# An antibody Fv against a Vibrio nigripulchritudo ABC system component

## The starting interface

The starting design was an antibody Fv whose heavy chain (HC) and light chain (LC) sat against a largely helical surface of the middle component of a three-component ABC system from Vibrio nigripulchritudo. All structures and binding outcomes described here were predicted in silico, and none was measured.

Target sequence: MTMTQATIVYALVSDKKLLSYLSKKGRIVRNVEQLVIDNPDSISNFSSKYISYIPVVFNAIQYLNDMDYIDLKEENLVLKKKKEIPKPSEIGKSADKYFKSSKNISNILSDNISDVFLNLRIEL

Starting design: VH: EVQLQQSGTVLARPGTSVKMSCKASGYTFTKYDMHWVKQRPGQGLEWIGSIFPKTGITNYKQKFKGKAKLTAVTSASTAYMEVNSLTNEDSAVYYCTRAFLLIALGYWGQGTLVTVSA VL: DIQMTQTTSSLSASLGDRVTIGCRASQDIQNFVNWYQQKPDGAVRLLIYYANRLRSGVPSRFSGSGSGTHFSLTISNLEQEDIGTYFCHQLYGLPPTFGSGTKLEIK

Predicted starting complex, target first:
């Protein structure tokens, strides 16, 4: 997972409408195009959100690296080991939505990052 | 190994345009922003703008809007900068540089010297 | 715009010295400061990012410190190859900006 992908994840889950869409029980989102078609209003300002979140995400990555959860190998984020991830009930109620959305987010973040940028209208 | 190979020295007359190139290798060209930086003789570094090669989306420092034009040809892994309406103030070394972790400029070309004289 | 200020424009030191170069940001940029070296031939490389992270392949005698608005680059055990100009930089806000540079000379 790259820094770019991490920033996209944060921007997706930080939008209440997108998070609700991605975490809905039984919903399968196969690709970024489906996300955009179903959520045109949420996508229209995605680029400015993405850019504004870069510092927040990088700070979070450094915290996770300092806590030995991840390693920064060249320009890739690597899950360092089997540290147990707290259950949603141990963190709080909104964490449940993050866990439920994870498969759909994984589908959106397929190997073709260029299509993700194009569909999300990310302007750097 | 990431490399940014820039085009050679340009001698130009005032009022003309120059287009310089930055050929990238050793990485997936479309995955990273390319930035351009100006350095006048004996002076510091000044950011001009950036381009995301896949989409062609650009950002410019205000003073370079309309003065510099950034483009990219993804099939050639090459970024370009054109500087128009040249004056003596445009005499500088111009660097292309690739983003690193979205927060820094991690790889630098060797620079292109542009000299504008009557 | 975020201004990056390097008040020392040049610095003269002897081989083996410990040298510190300062940089100030006009507003809080957290740890989002980078340091670059420009060799006399014009070649530029990233030394330090995120205030104190050493770039791969950069000698460990280079280190960075600071946060918020005050930052420094330290070169321990100065070597001949360290001659050049050192710039601080931020890519925290737009437009990205550089300090004016500090030229390092060997006595």
């Amino acid at each position: 997972m790259t820094m770019t992908q991490a920033t996209i994840v944060y921007a997706l889950v930080s939008d209440k409408k997108l998070l609700s869409y991605l975490s809905k029980k039984g919903r399968i989102v196969r690709n970024v195009e489906q996300l955009v078609i179903d959520n045109p209003d949420s996508i229209s300002n995605f680029s400015s959100k993405y850019i504004s979140y870069i510092p927040v995400v990088f700070n979070a990555i450094q915290y996770l690296n300092d806590m030995d959860y991840i390693d920064l190998k060249e320009e890739n984020l690597v899950l360092k080991k089997k540290k147990e991830i707290p259950k949603p009930s141990e963190i709080g109620k909104s964490a449940d939505k993050y866990f439920k959305s994870s498969k759909n987010i994984s589908n959106i973040l397929s190997d073709n990052i260029s299509d993700v940028f194009l569909n999300l209208r990310i302007e750097l | 190994e990431v490399q940014l190979q820039q085009s050679g020295t340009v001698l130009a007359r005032p009022g003309t345009s120059v287009k310089m190139s930055c050929k990238a290798s050793g990485y997936t060209f479309t995955k990273y922003d390319m930035h351009w930086v100006k350095q006048r003789p004996g002076q510091g570094l000044e950011w001009i703008g950036s381009i995301f090669p896949k989409t062609g989306i650009t950002n410019y420092k205000q003073k370079f809007k309309g003065k510099a034009k950034l483009t990219a040809v993804t099939s050639a892994s090459t970024a370009y900068m054109e500087v128009n309406s040249l004056t003596n103030e445009d005499s500088a070394v111009y660097y292309c540089t690739r983003a690193f972790l979205l927060i820094a400029l991690g790889y630098w070309g060797q620079g292109t010297l542009v000299t504008v004289s009557a | 715009d975020i201004q990056m200020t390097q008040t020392t424009s040049s610095l003269s030191a002897s081989l083996g010295d410990r040298v510190t170069i300062g940089c100030r940001a006009s507003q809080d940029i957290q740890n989002f400061v980078n340091w670059y070296q420009q060799k006399p031939d014009g070649a530029v490389r990233l030394l330090i990012y995120y205030a104190n992270r050493l770039r791969s392949g950069v000698p460990s005698r280079f280190s960075g410190s600071g946060s918020g608005t005050h930052f420094s680059l330290t070169i321990s055990n100065l070597e001949q190859e360290d001659i050049g100009t050192y710039f601080c930089h931020q890519l925290y806000g737009l437009p990205p900006t550089f300090g004016s540079g500090t030229k390092l000379e060997i006595k």

Numbering is sequential along each chain, and residues without an HC or LC prefix belong to the target. At the centre, HC Leu101, Leu102 and Ile103 of CDR-H3 covered a patch formed by Met3, Ile54, Phe58 and Leu72, while HC Arg98 made a salt bridge with Glu75. LC Phe32, Tyr50 and Tyr92 lay along the helix bearing Pro55, Phe58 and Asn59. CDR-H1 and CDR-H2 met the C-terminal stretch from Ile113 to Leu124. Each variant was compared with its parent, the best design up to that point.

## The central patch and its borders

The variant HC Phe52Asn + HC Ala99Arg + LC Ser56Thr was predicted to be a stronger binder than the starting design, and became the parent. LC Thr56 made a hydrogen bond to Glu74 that the serine had lacked, and the HC Leu101 backbone gained one to Glu75. HC Asn52 gave up the phenylalanine's packing on Phe117 and Leu124, and HC Arg99 found no lasting partner. The new polar contacts may have outweighed the losses, although no single change could be credited.

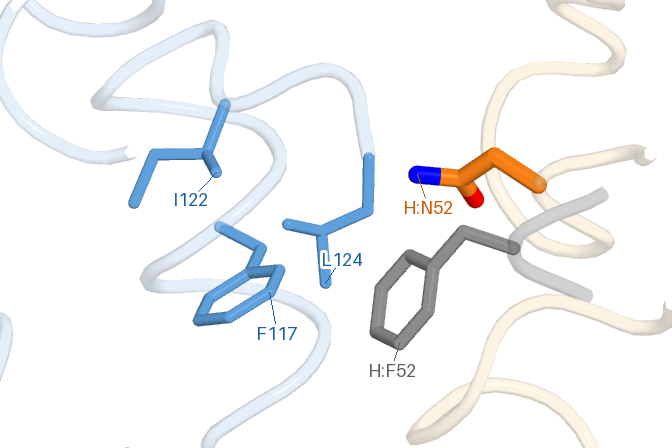
HC Phe52Asn is shown near Phe117, Ile122 and Leu124, with the old side chain gray, the new one orange and target residues blue. Here and below, any dashes link polar atoms that lie close in one sampled model; the description keeps to bonds found in a majority of the models.

Bearing HC Tyr32Lys + HC Leu101Met + LC Phe32Ser, the Fv was computed to bind far less strongly, and the parent was kept. No reliable bound arrangement emerged. In the parent, HC Leu101 and LC Phe32 both rested on Phe58, so a more flexible methionine and a small, polar serine may together have loosened the hydrophobic core.

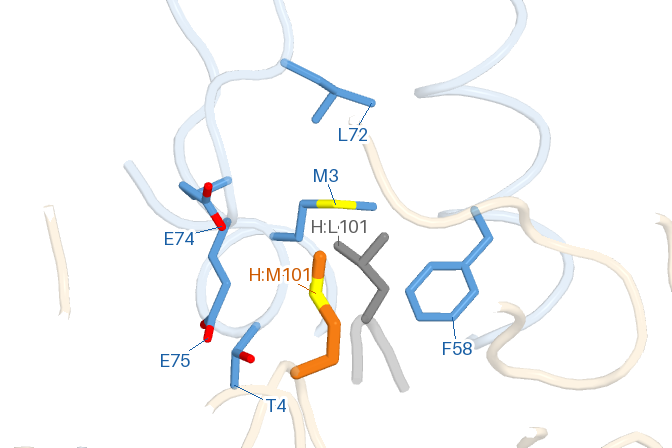
HC Leu101Met is shown among Met3, Thr4, Phe58, Leu72, Glu74 and Glu75.

One would expect LC Gln30Tyr + LC Phe32Tyr + LC Thr56Ser to bind much more weakly than the parent, and it was set aside. The complex could not be modelled with confidence. The changes removed the side chains that had hydrogen-bonded to Asn59 and Glu74 and added a hydroxyl to the ring lying on Pro55 and Phe58, but their effects could not be separated.

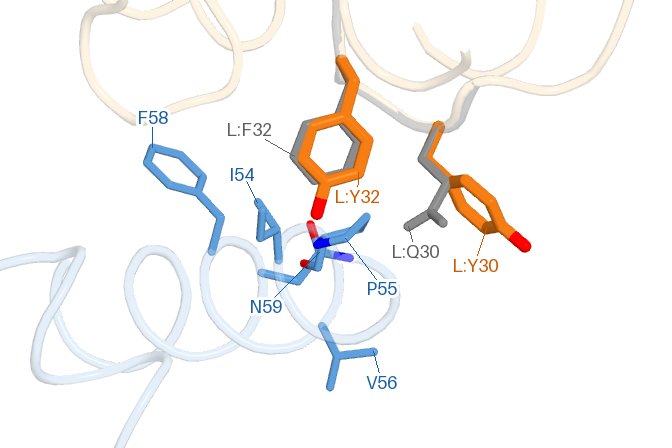
LC Phe32Tyr and LC Gln30Tyr are overlaid on the parent's pose beside Ile54, Pro55, Val56, Phe58 and Asn59.

For HC Leu102Met, the predicted binding outlook was strongly negative, and the leucine stayed. Leucine had packed against Met3 and Ile54, whereas methionine lay against Ile113 and Phe117, and CDR-H1 and CDR-H2 lost contacts with Ser114, Leu118 and Leu124. Both side chains are hydrophobic, which suggested that leucine's compact, branched shape mattered here.

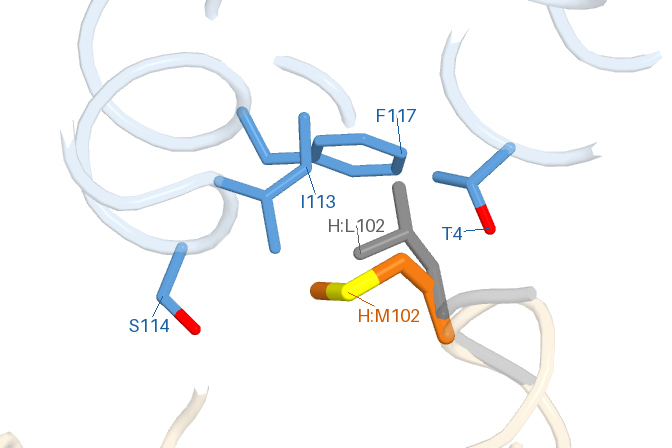
HC Leu102Met is shown near Thr4, Ile113, Ser114 and Phe117, with the parent superimposed on the variant's pose.

As a variant of the parent, HC Tyr32Ala was predicted to be about equally effective, and it was not adopted. The tyrosine had only grazed Glu75, and alanine made no persistent contact. HC Leu102 picked up Thr7 while contacts with Ile113, Leu118 and Leu124 lapsed. The ring apparently contributed little in this parent.

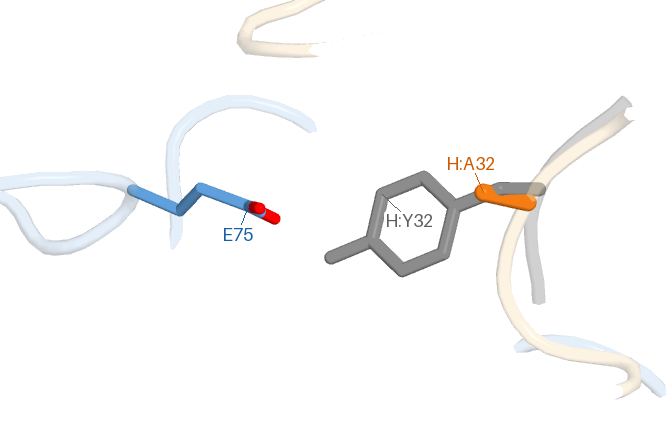
HC Tyr32Ala is shown beside Glu75.

With HC Ile57Arg + HC Arg98Tyr + LC Gln30Thr, the Fv was modelled as binding less strongly, so the parent stood. HC Arg57 traded packing on Glu123 for a salt bridge with Asp115, and the Fv shifted, bringing CDR-H1 into backbone hydrogen bonds with Asn112 and Ile113. However, the HC Arg98 salt bridge to Glu75 and the LC Gln30 hydrogen bond to Asn59 disappeared. The new contacts seemingly did not compensate for them.

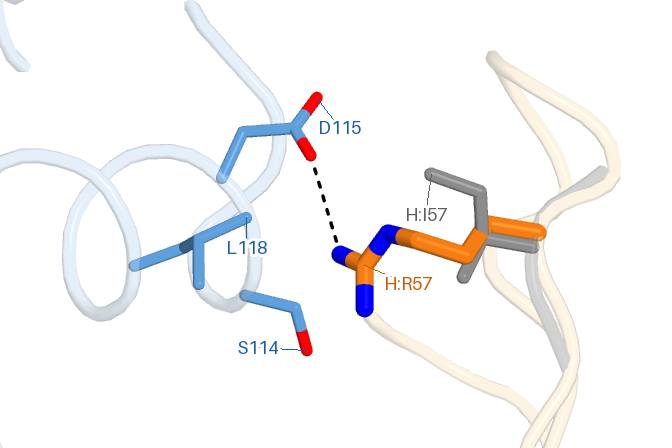
HC Ile57Arg is shown near Ser114, Asp115 and Leu118, with the parent superimposed on the variant's pose.

HC Asp33Thr + HC Leu101Phe + LC Tyr50Pro would be expected to bind far more weakly, and was discarded. It yielded no dependable pose. LC Tyr50 had packed on Phe58 and Gln62 and hydrogen-bonded to Asn59, a combination proline cannot reproduce. Phenylalanine may also have fitted poorly where HC Leu101 lay between Phe58 and Leu72, and HC Asp33 had touched Leu124, so any of the three changes could have contributed.

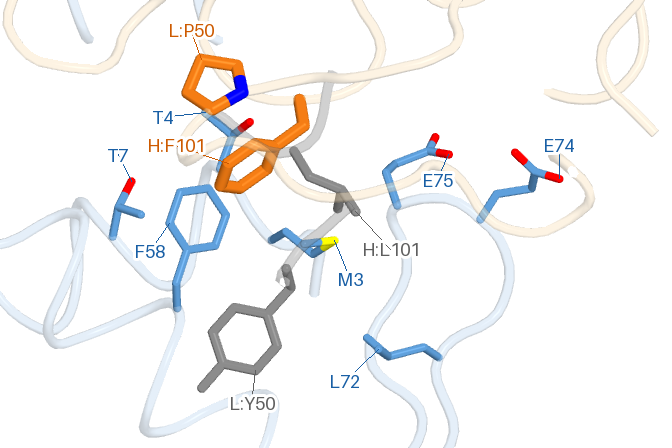
HC Leu101Phe and LC Tyr50Pro are shown with Met3, Thr4, Thr7, Phe58, Leu72, Glu74 and Glu75.

## The C-terminal stretch and the adjoining loops

The computed binding outlook for HC Lys31Asp was positive, and this variant became the parent. Lysine had simply packed on Ile113. Aspartate kept that contact and added hydrogen bonds to Ser114, including its backbone. A short carboxylate is well suited to accepting such bonds near the start of a helix, which probably explained the gain. HC Arg99 also reached Leu124 and HC Leu102 reached Thr7, although the HC Thr30 bond to Ser114 and some peripheral packing were lost.

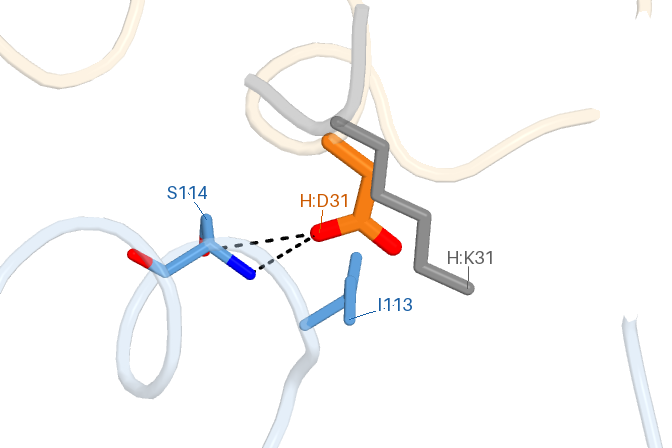
HC Lys31Asp is shown beside Ile113 and Ser114.

Introduced into this new parent, HC Leu102Met was predicted to be a much weaker binder and was rejected. The side chain left Thr7 and Ile54 for Thr4, Phe117 and Leu124, and the neighbouring HC Leu101 lost Leu72. In both backgrounds, therefore, methionine abandoned Ile54, supporting the inference that leucine held CDR-H3 in place.

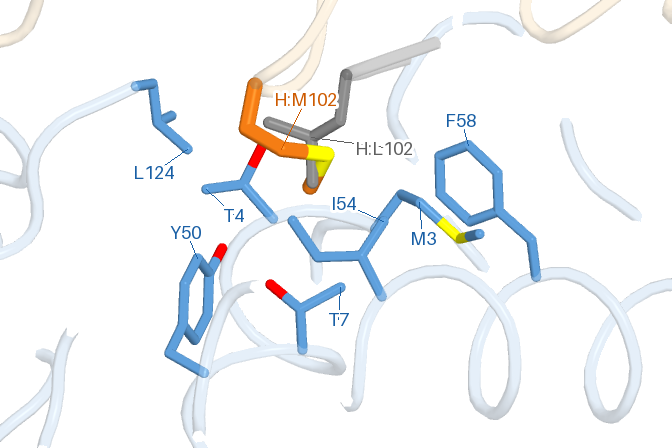
HC Leu102Met is shown among Met3, Thr4, Thr7, Tyr50, Ile54, Phe58 and Leu124.

Carrying HC Ile57Gly, the Fv was computed to bind with essentially unchanged strength, and the parent was retained. Packing on Glu123 vanished with the side chain, while HC Asn59 gained a hydrogen bond to the Leu124 backbone. The isoleucine contact thus appeared dispensable or readily offset.

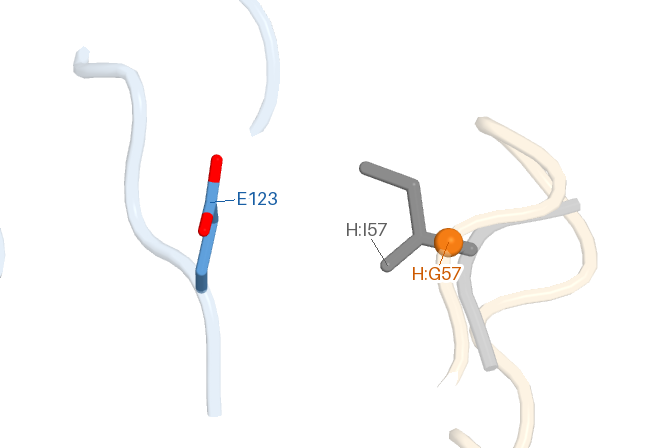
HC Ile57Gly is shown beside Glu123.

One would expect HC Thr30Ile + LC Asn52Gly + LC Arg55Lys to bind more tightly than the parent, which it replaced. The altered residues' own contacts did not explain this. HC position 30 still only brushed Ser114, LC position 52 remained out of contact, and LC Lys55 preserved the salt bridge with Glu74. HC Lys54 did gain packing on Asp115 and Leu118, so the benefit may have been indirect.

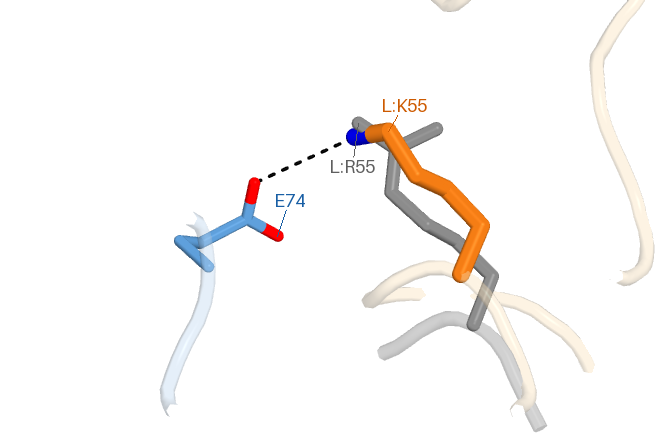
LC Arg55Lys is shown beside Glu74.

For HC Ile30Thr + HC Asp31Arg + LC Lys55Arg, the modelled binding outlook was negative, and the changes were dropped. HC Arg31 packed on Ile113 but lacked the aspartate's hydrogen bond to Ser114, which HC Thr30 now contacted instead. LC Arg55 kept the Glu74 salt bridge, while HC Tyr32 lost Glu75 and HC Lys54 lost Asp115. The result agreed with a preference for aspartate over long basic residues at HC position 31, though the two accompanying reversions may have shared the cost.

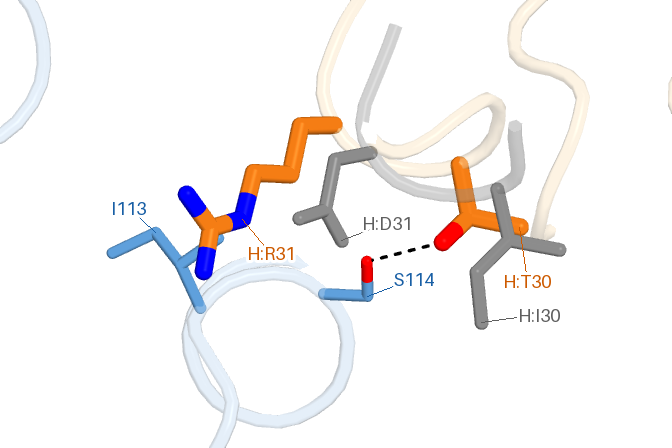
HC Asp31Arg and HC Ile30Thr are shown beside Ile113 and Ser114.

## The light-chain face and its heavy-chain neighbours

Relative to the parent, HC Leu101Ile + LC Tyr49Glu + LC Tyr92Trp was predicted to be a far weaker binder and was not pursued. HC Ile101 retained Met3, Phe58 and Glu75 but lost Leu72, perhaps because isoleucine branches closer to the backbone. LC Trp92 left Pro55 and scarcely reached Leu124, and LC framework position 49 made no sustained contact with either side chain. The whole Fv moved, and HC Asp31 came away from Ile113 and Ser114.

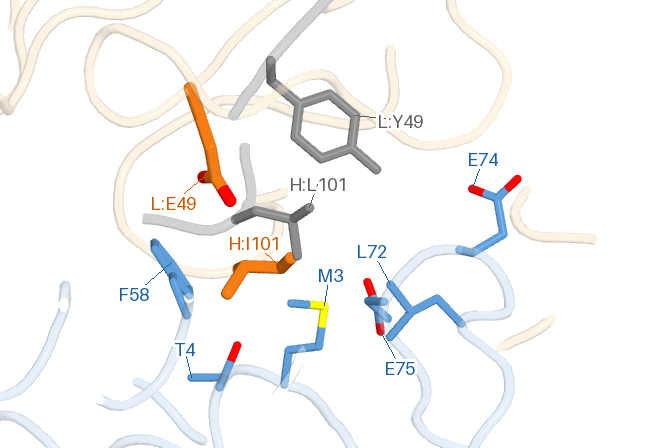
HC Leu101Ile and LC Tyr49Glu are shown with Met3, Thr4, Phe58, Leu72, Glu74 and Glu75.

Bearing HC Asp31Leu + LC Arg53Glu + LC Tyr92Phe, the Fv was computed to bind much less strongly, and the parent remained. No credible complex was obtained. Leucine could not supply the aspartate's hydrogen bond to Ser114, and LC Tyr92, which had packed on Pro55, lost its hydroxyl. LC Arg53 had bonded to Gln62 and packed on Leu72, and reversing its charge near the acidic Asp66 and Glu74 may have introduced repulsion.

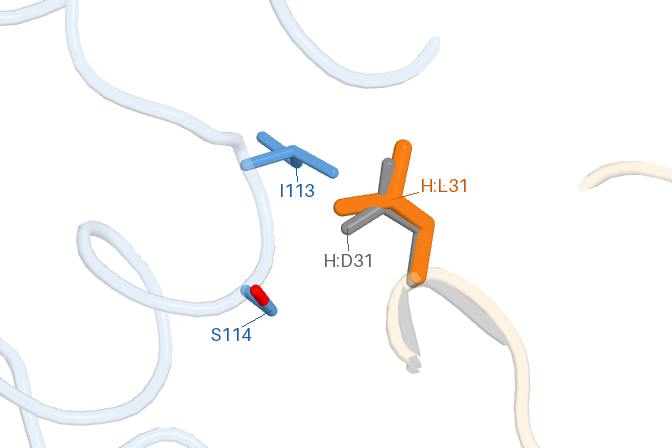
HC Asp31Leu is overlaid on the parent's pose beside Ile113 and Ser114.

## Preferences of the target surface

The best design overall carried HC Thr30Ile + HC Lys31Asp + HC Phe52Asn + HC Ala99Arg + LC Asn52Gly + LC Arg55Lys + LC Ser56Thr. Its interface was modelled with confidence, and it was predicted to bind far more strongly than the starting design.

Final design: VH: EVQLQQSGTVLARPGTSVKMSCKASGYTFIDYDMHWVKQRPGQGLEWIGSINPKTGITNYKQKFKGKAKLTAVTSASTAYMEVNSLTNEDSAVYYCTRRFLLIALGYWGQGTLVTVSA VL: DIQMTQTTSSLSASLGDRVTIGCRASQDIQNFVNWYQQKPDGAVRLLIYYAGRLKTGVPSRFSGSGSGTHFSLTISNLEQEDIGTYFCHQLYGLPPTFGSGTKLEIK

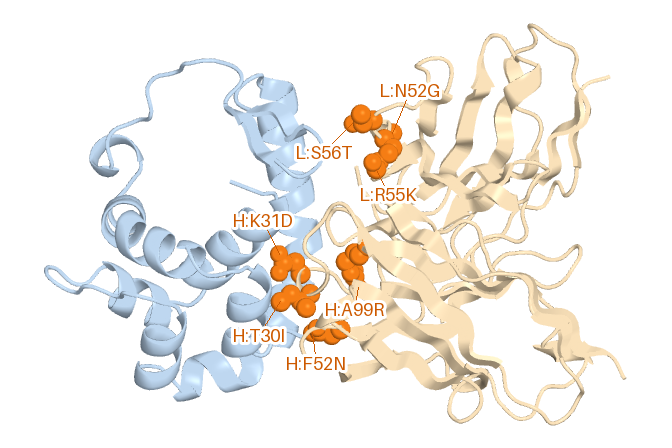
The whole final complex is shown with the target pale blue, the binder pale orange and side chains that differ from the start as orange spheres.

The predictions favored a closely fitted hydrophobic centre, with HC Leu102 against Thr7 and Ile54, HC Leu101 between Phe58 and Leu72, and the aromatic LC Phe32, Tyr50 and Tyr92 along the Pro55 to Gln62 helix. Around it they favored polar partners: HC Asp31 for Ser114, HC Arg98 for Glu75, LC Lys55 and Thr56 for Glu74, LC Gln30 for Asn59, and LC Arg53 for Gln62. Single changes established the preferences only at HC positions 31 and 102, so the rest were inferred from contacts and combined changes. HC positions 32 and 57 tolerated small residues in the parents tested.

The predictions argued most directly against methionine at HC position 102. They also discouraged, less conclusively, replacing HC Leu101 or the light-chain aromatics even with similar residues, giving up the aspartate at HC position 31, and removing positive charge beside the acidic Glu74 and Glu75 loop.